The target is bL21, a protein of the large ribosomal subunit, from Acidobacteriota. Its sequence is: MSYAVISAGGKQHKVAVGDQIRVEKMEAGVGDKVTFDQVLALQTDGGLQVGRPVLKGARVVGRVVAQDKAKKVLIFKKKRRKQYRRTRGHRQPFTAVVVEEIHAG

The site is a stretch of beta strands and an adjoining loop, where hydrophobic side chains lie beside polar and charged ones. We start from this nanobody: DVQLVESGGGLVQPGGSLRLSCAASESIASLLALAWYRQGPGEQRELVAVIFTGGIILYADSVKGRFTISRDNAKNMVYLLMSNLRPEDTAVYYCNRDEEGPWGQGTQVTVSS

Structure prediction before any mutation:
């Protein structure tokens, strides 16, 4: 079984074909293919590879299955009396993607 | 460049265990990935395990289930715990942040009956 580690939206994801991940909002419609070219590592039948920081030519292709928004996060840079803010009131926009293909390049 | 020094190797019987250590000259917290490699007699250097800043860990199939990589950012250390060692694990083991070098001297692991 092949899998990859990708960087998308500043976050690292370990993915295999069939996995669903949430990434920072992308401009794509539901059903569209999207490509992740920031591949940090690959595990294939040929072995484990790691990039410097990316494996050139490698890519992961996914299909958008949802476009949704995370709840809005009420974050203040306060050091005094507003020491606590509940974060459940904010959603960050995200795109849900099912991984369809992993290419070693 | 971050200097990485390997230690903890030795002679061990098949089925035995060793813990390798990798000491870094500066903070490893900001390094995207840290990895263990090995090179057996007459063989090419191969990637054994990698640990990413986000906590994702990958292992080569040949060591999966037997080796454990970990990092301690407070001590600037990376570890490789090797269990159920086999003669095929005999190699010089290296710690590195990428494959470009320079490589340290490594630490020799010899698994022999």
């Amino acid at each position: 079984m092949s899998y990859a580690v990708i960087s998308a939206g500043g976050k690292q994801h370990k993915v295999a074909v069939g996995d669903q991940i949430r990434v920072e909002k992308m401009e794509a419609g539901v059903g569209d293919k999207v490509t992740f070219d920031q591949v940090l590592a690959l595990q294939t039948d040929g072995g484990l590879q790691v990039g410097r920081p990316v494996l050139k030519g490698a890519r992961v292709v996914g299909r958008v299955v949802a476009q949704d928004k995370a709840k809005k996060v009420l974050i203040f840079k306060k050091k005094r009396r507003k020491q606590y803010r509940r974060t459940r009131g904010h959603r960050q926009p995200f795109t849900a993607v099912v991984v369809e293909e992993i290419h070693a390049g | 460049d971050v200097q990485l020094v390997e230690s903890g190797g030795g002679l061990v019987q098949p089925g035995g265990s060793l813990r390798l250590s990798c000491a870094a000259s500066e903070s490893i917290a900001s390094l995207l990935a840290l990895a263990w490699y090995r090179q057996g007699p007459g063989e090419q250097r191969e990637l054994v395990a990698v640990i990413f800043t986000g906590g994702i860990i990958l292992y080569a199939d040949s060591v999966k289930g037997r080796f454990t990589i970990s990092r301690d950012n407070a001590k600037n250390m990376v570890y490789l715990l090797m269990s159920n060692l086999r003669p095929e694990d005999t190699a010089v083991y290296y710690c590195n942040r990428d494959e470009e070098g320079p490589w340290g001297q490594g630490t020799q692991v010899t698994v022999s009956s």

Numbering runs sequentially along each chain, without an antibody scheme. Nothing here is measured: the structures are predicted, and each outcome comes from comparing computed interfaces.

At the start, the binder's CDR2 lies across the strands around target V5, its framework meets target L48 to V50, and CDR1 and CDR3 reach the loop at target P53 and R52. Each step makes replacements in the running best, and only improvements are carried forward.

## Step 1: T53->Q + I56->Y

In CDR2, T53 grazes target Q12, while I56 rests against target V5, Q12, H13 and K14. The pair ranks far worse than the start, with no reliable placement of the binder. Tyrosine may be too bulky here, though either replacement could be responsible.

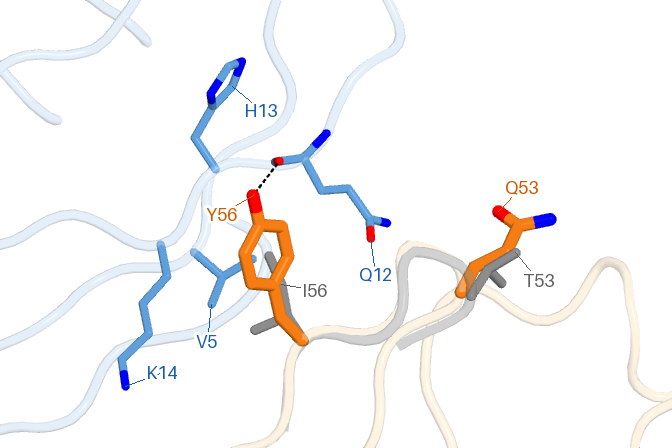
T53->Q + I56->Y is shown by target V5, Q12, H13 and K14, with old side chains gray, new ones orange and target residues blue. Each close-up shows one of several predicted models, with close polar atoms joined by dashes; a bond that most other predictions lack is treated as absent in the text.

## Step 2: A33->Y

A33, in CDR1, has no lasting contact with the target. This variant is predicted to bind far more tightly and becomes the running best. The ring lies against target V50, and the tyrosine hydrogen-bonds to the backbone of target G51, probably filling unused space. The binder's own V50 also takes over from its F52 in touching target V50.

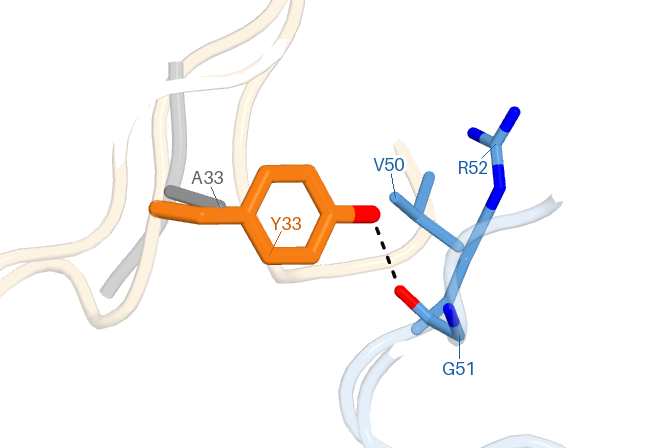
A33->Y is shown beside target V50, G51 and R52.

## Step 3: G54->A + E100->D

The backbone of G54, in CDR2, hydrogen-bonds to target Q12, and E100, in CDR3, leans on target R52. The result scores below the running best. Both contacts survive, A54 presses against target Q12, and D100 adds a salt bridge to target R52, so the contacts leave the loss unexplained.

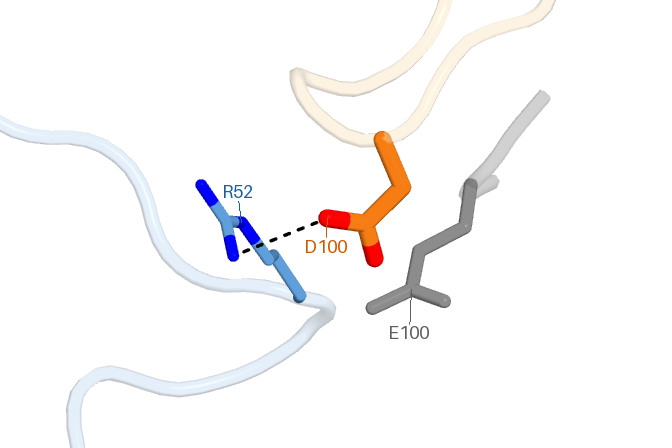
E100->D is shown at target R52, with the old binder laid onto the new pose.

## Step 4: Y33->L

Binder Y33 touches target V50 and bonds to the backbone of target G51. Leucine is predicted to bind more weakly. It keeps the hydrophobic contact but loses the hydrogen bond, suggesting that a greasy side chain alone is not enough.

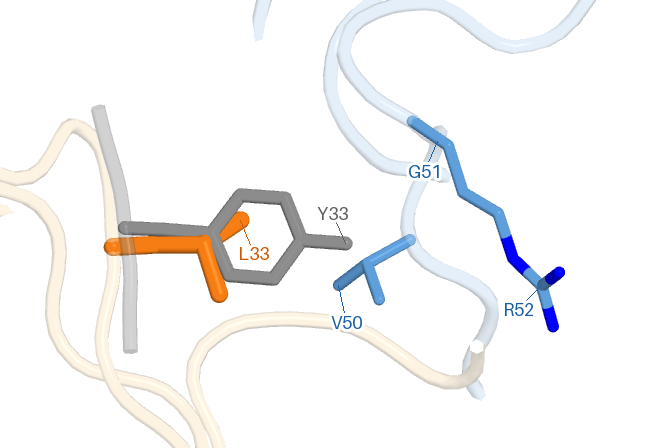
Y33->L appears with target V50, G51 and R52.

## Step 5: L32->H + T53->S

L32, in CDR1, sits against target L40 and P53, and binder T53 brushes target Q12. The pair ranks about level with the running best. H32 gives up those hydrophobic contacts, but its backbone and S53 hydrogen-bond to target Q12, while binder N96 and E99 bond to target R52. Gains and losses may cancel.

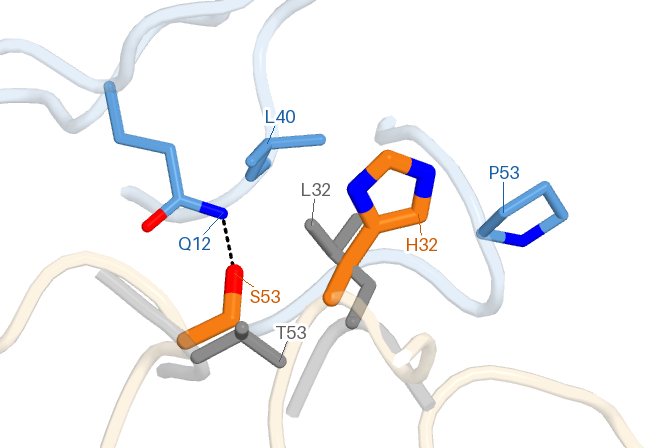
L32->H + T53->S appears with target Q12, L40 and P53.

## Step 6: I56->R + D98->Y

Binder I56 covers target V5 and Q12 to K14, while D98, in CDR3, skims target G51 to P53. This change is predicted to impair binding severely, and no dependable complex emerges. Arginine near target K14 could bring charge repulsion, but its effect is not isolated.

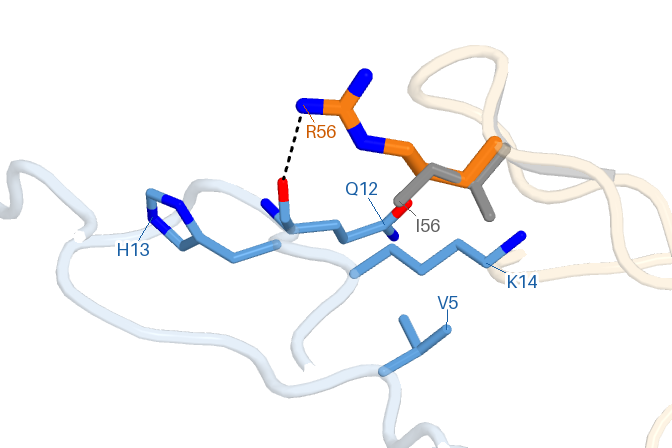
I56->R is drawn with target V5, Q12, H13 and K14.

## Step 7: F52->S + G55->K + E99->Q

In CDR2, F52 nestles against target V5, L40 and A41, and G55 has no regular partner. E99, in CDR3, just reaches target R52. The trio scores far below the running best, and the binder's position becomes uncertain. Removing a ring from a hydrophobic patch is one plausible cause.

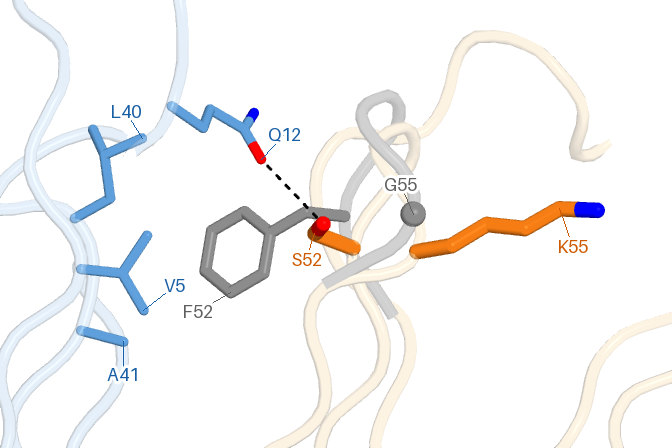
F52->S + G55->K is drawn with target V5, Q12, L40 and A41.

## Step 8: L32->I + E100->P

Binder L32 meets target L40 and P53, and binder E100 lies along target R52. The pair is predicted to stabilize the complex, and both replacements are kept. The new residues hold the same partners, while the backbone of binder E99 gains a hydrogen bond to target R52. Proline may steady CDR3, or isoleucine may fit more snugly.

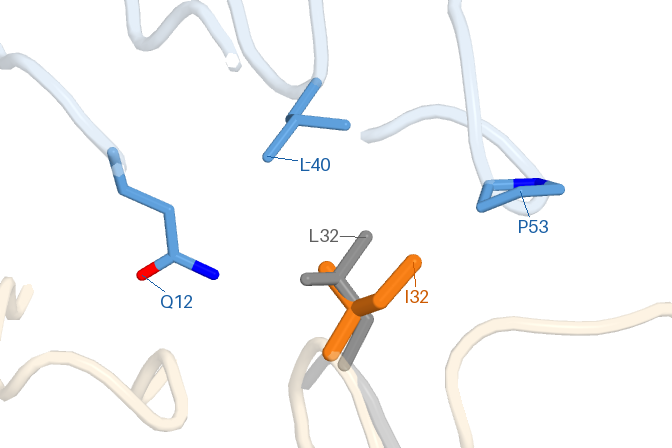
L32->I is shown near target Q12, L40 and P53.

## Step 9: G101->S

G101, in CDR3, makes only glancing contact with target R52. Predicted binding is essentially unchanged. Serine is just as peripheral, which probably explains the indifference.

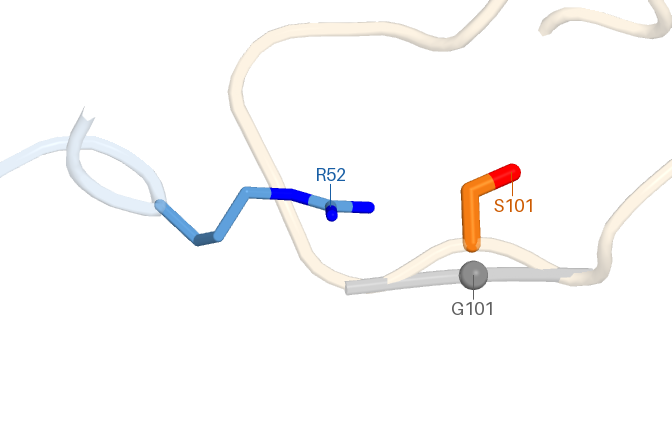
G101->S is shown near target R52.

## Step 10: Y33->H

Binder Y33 lies over target V50 and G51, bonding to the latter's backbone. Histidine ranks about the same, so tyrosine stays. H33 retains only target V50, which binder V50 no longer touches. Since leucine falls behind and histidine does not, a flat ring may matter more than the hydrogen bond.

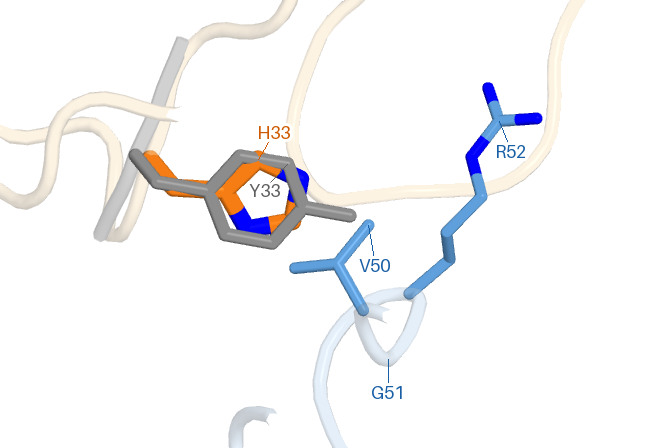
Y33->H appears beside target V50, G51 and R52.

## Step 11: F52->Y + T53->L + D98->N

Binder F52 now contacts target V5, Q12, L40 and A41. Binder T53 grazes target Q12, and D98 skims the target loop. The combination is predicted to destabilize the complex.

Y52 hydrogen-bonds to the backbone of target L40 but loses its other partners, while L53 and N98 remain marginal. Binder R97 gains a backbone bond to target R52, yet binder I32 loses target L40 and P53, and binder L47 loses target Q49. Accommodating the hydroxyl may shift the binder, though the other replacements could contribute.

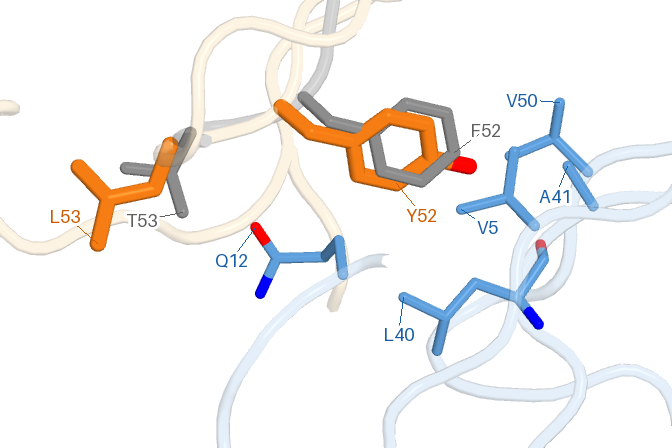
F52->Y + T53->L appears with target V5, Q12, L40, A41 and V50.

## Step 12: T53->H

Binder T53 hardly reaches target Q12. Histidine scores on a par with the running best. It rests against that glutamine and hydrogen-bonds to it, so an added contact need not bring a predicted gain.

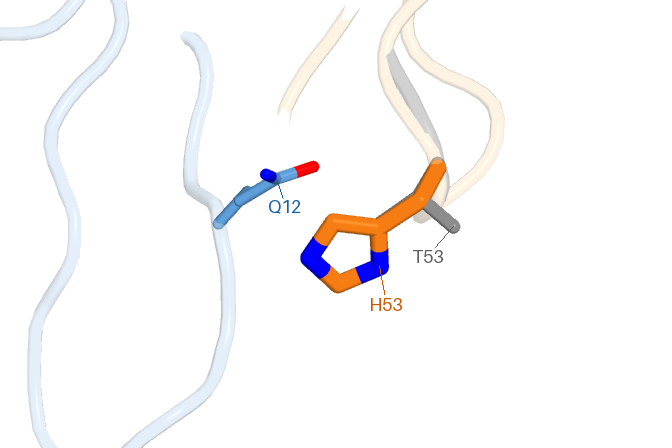
T53->H is drawn beside target Q12.

## Step 13: I56->V

Binder I56 spans target V5, Q12, H13 and K14. With valine, the nanobody is predicted to bind more weakly. Of those partners only K14 remains, and binder I32 loses target L40. One carbon shorter, valine seems too small to cover this patch.

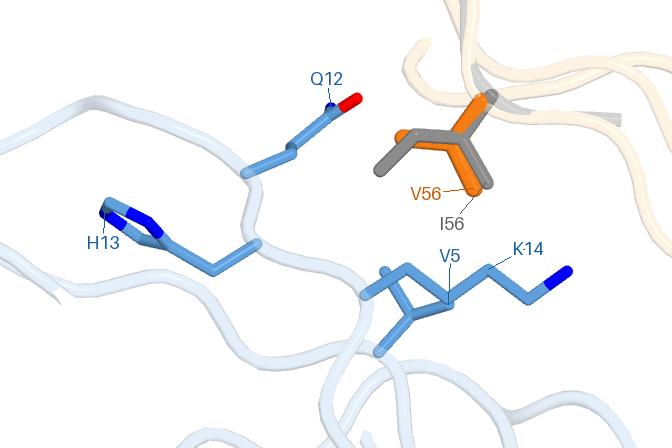
I56->V is shown against target V5, Q12, H13 and K14.

## Step 14: D98->S

Binder D98 lightly brushes target G51, R52 and P53. The variant ranks no differently to speak of. Serine makes the same faint contacts, suggesting that the charge here contributes little.

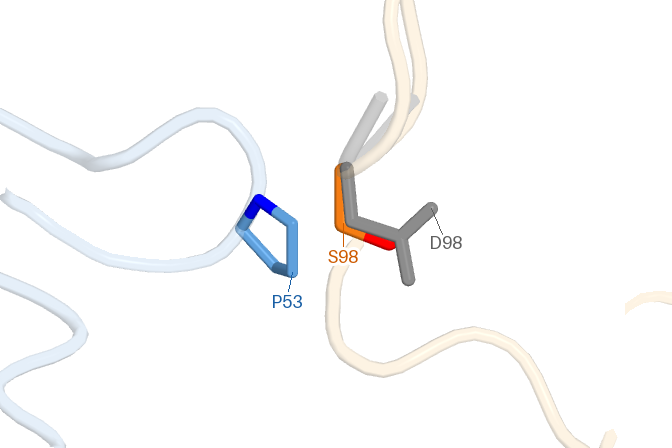
D98->S is shown near target P53.

## Step 15: Y33->P + Y59->H + E99->D

Binder Y33 engages target V50 and G51, Y59 in CDR2 grazes target Q43 and L48, and the backbone of binder E99 bonds to target R52. The set ranks far worse. H59 gains a backbone bond to target Y3, but P33 and D99 make no lasting contact. Binder I32 also loses target L40 and P53, and binder F52 loses target Q12. Proline may distort CDR1 as well as removing the aromatic ring, although it is not tested alone.

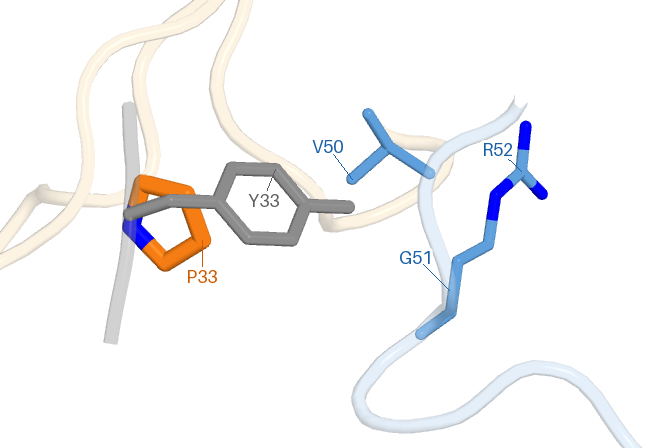
Y33->P is drawn with target V50, G51 and R52.

## Step 16: T53->S + N96->E + P100->D

Binder T53 skims target Q12. In CDR3, N96 hydrogen-bonds to target R52, and P100 rests against it. Together these replacements are predicted to improve binding, giving a new running best.

S53 hydrogen-bonds to target Q12, and D100 forms a salt bridge with target R52, which E96 only grazes. The charge pairing looks helpful, but D100 also appears in the loss at step 3, and S53 in the tie at step 5. Any benefit probably depends on the accompanying residues.

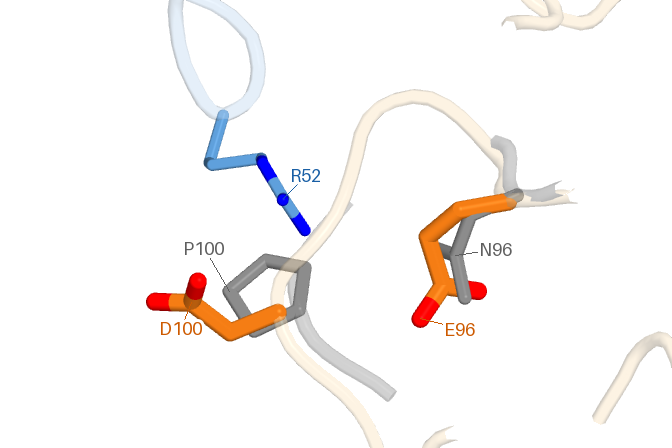
N96->E + P100->D appears beside target R52.

## Step 17: L58->M + D98->S

L58, in CDR2, contacts target Y3, V5, K14 and L48, while binder D98 brushes the target loop. The pair scores about even and is not kept. Methionine trades target Y3 and K14 for target Q43, which also gains a bond from the backbone of binder Y59, and S98 stays peripheral. The exchange appears to balance out.

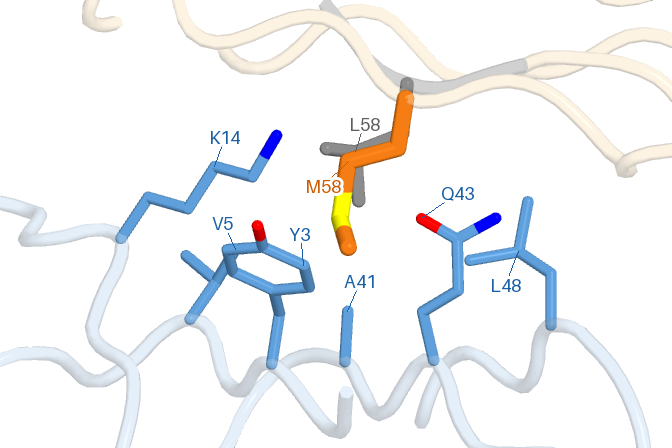
L58->M is shown among target Y3, V5, K14, A41, Q43 and L48.

## What the predictions favor

The overall best comes from step 16 and carries L32->I + A33->Y + T53->S + N96->E + E100->D. It ranks far better than the start, with a confidently predicted interface. Its sequence is: DVQLVESGGGLVQPGGSLRLSCAASESIASLIYLAWYRQGPGEQRELVAVIFSGGIILYADSVKGRFTISRDNAKNMVYLLMSNLRPEDTAVYYCERDEDGPWGQGTQVTVSS

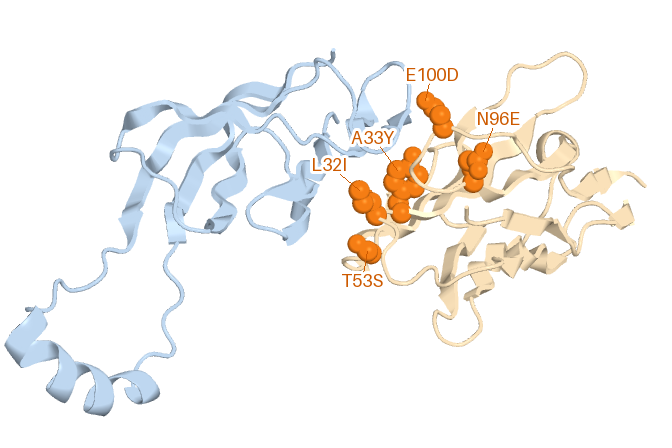
The whole final complex shows the target in pale blue and the binder in pale orange, with side chains that differ from the start as orange spheres.

The predictions favor a hydrophobic core of binder F52, I56 and L58 around target V5, flanked by binder I32 and L47. The clearest gain is an aromatic ring at binder position 33, against target V50, where tyrosine and histidine do comparably well.

At the edges, the favored design offers hydrogen bonds from S53 and the G54 backbone to target Q12. It surrounds target R52 with binder Y37, the E99 backbone and an acidic D100, though their separate contributions are unresolved. Binder positions 53, 98 and 101 tolerate the single replacements tried.

The predictions argue against leucine at binder position 33 and valine at 56. Less certainly, because the replacements come in groups, they disfavor proline at 33, serine or tyrosine at 52, and bulky or positively charged side chains at 56.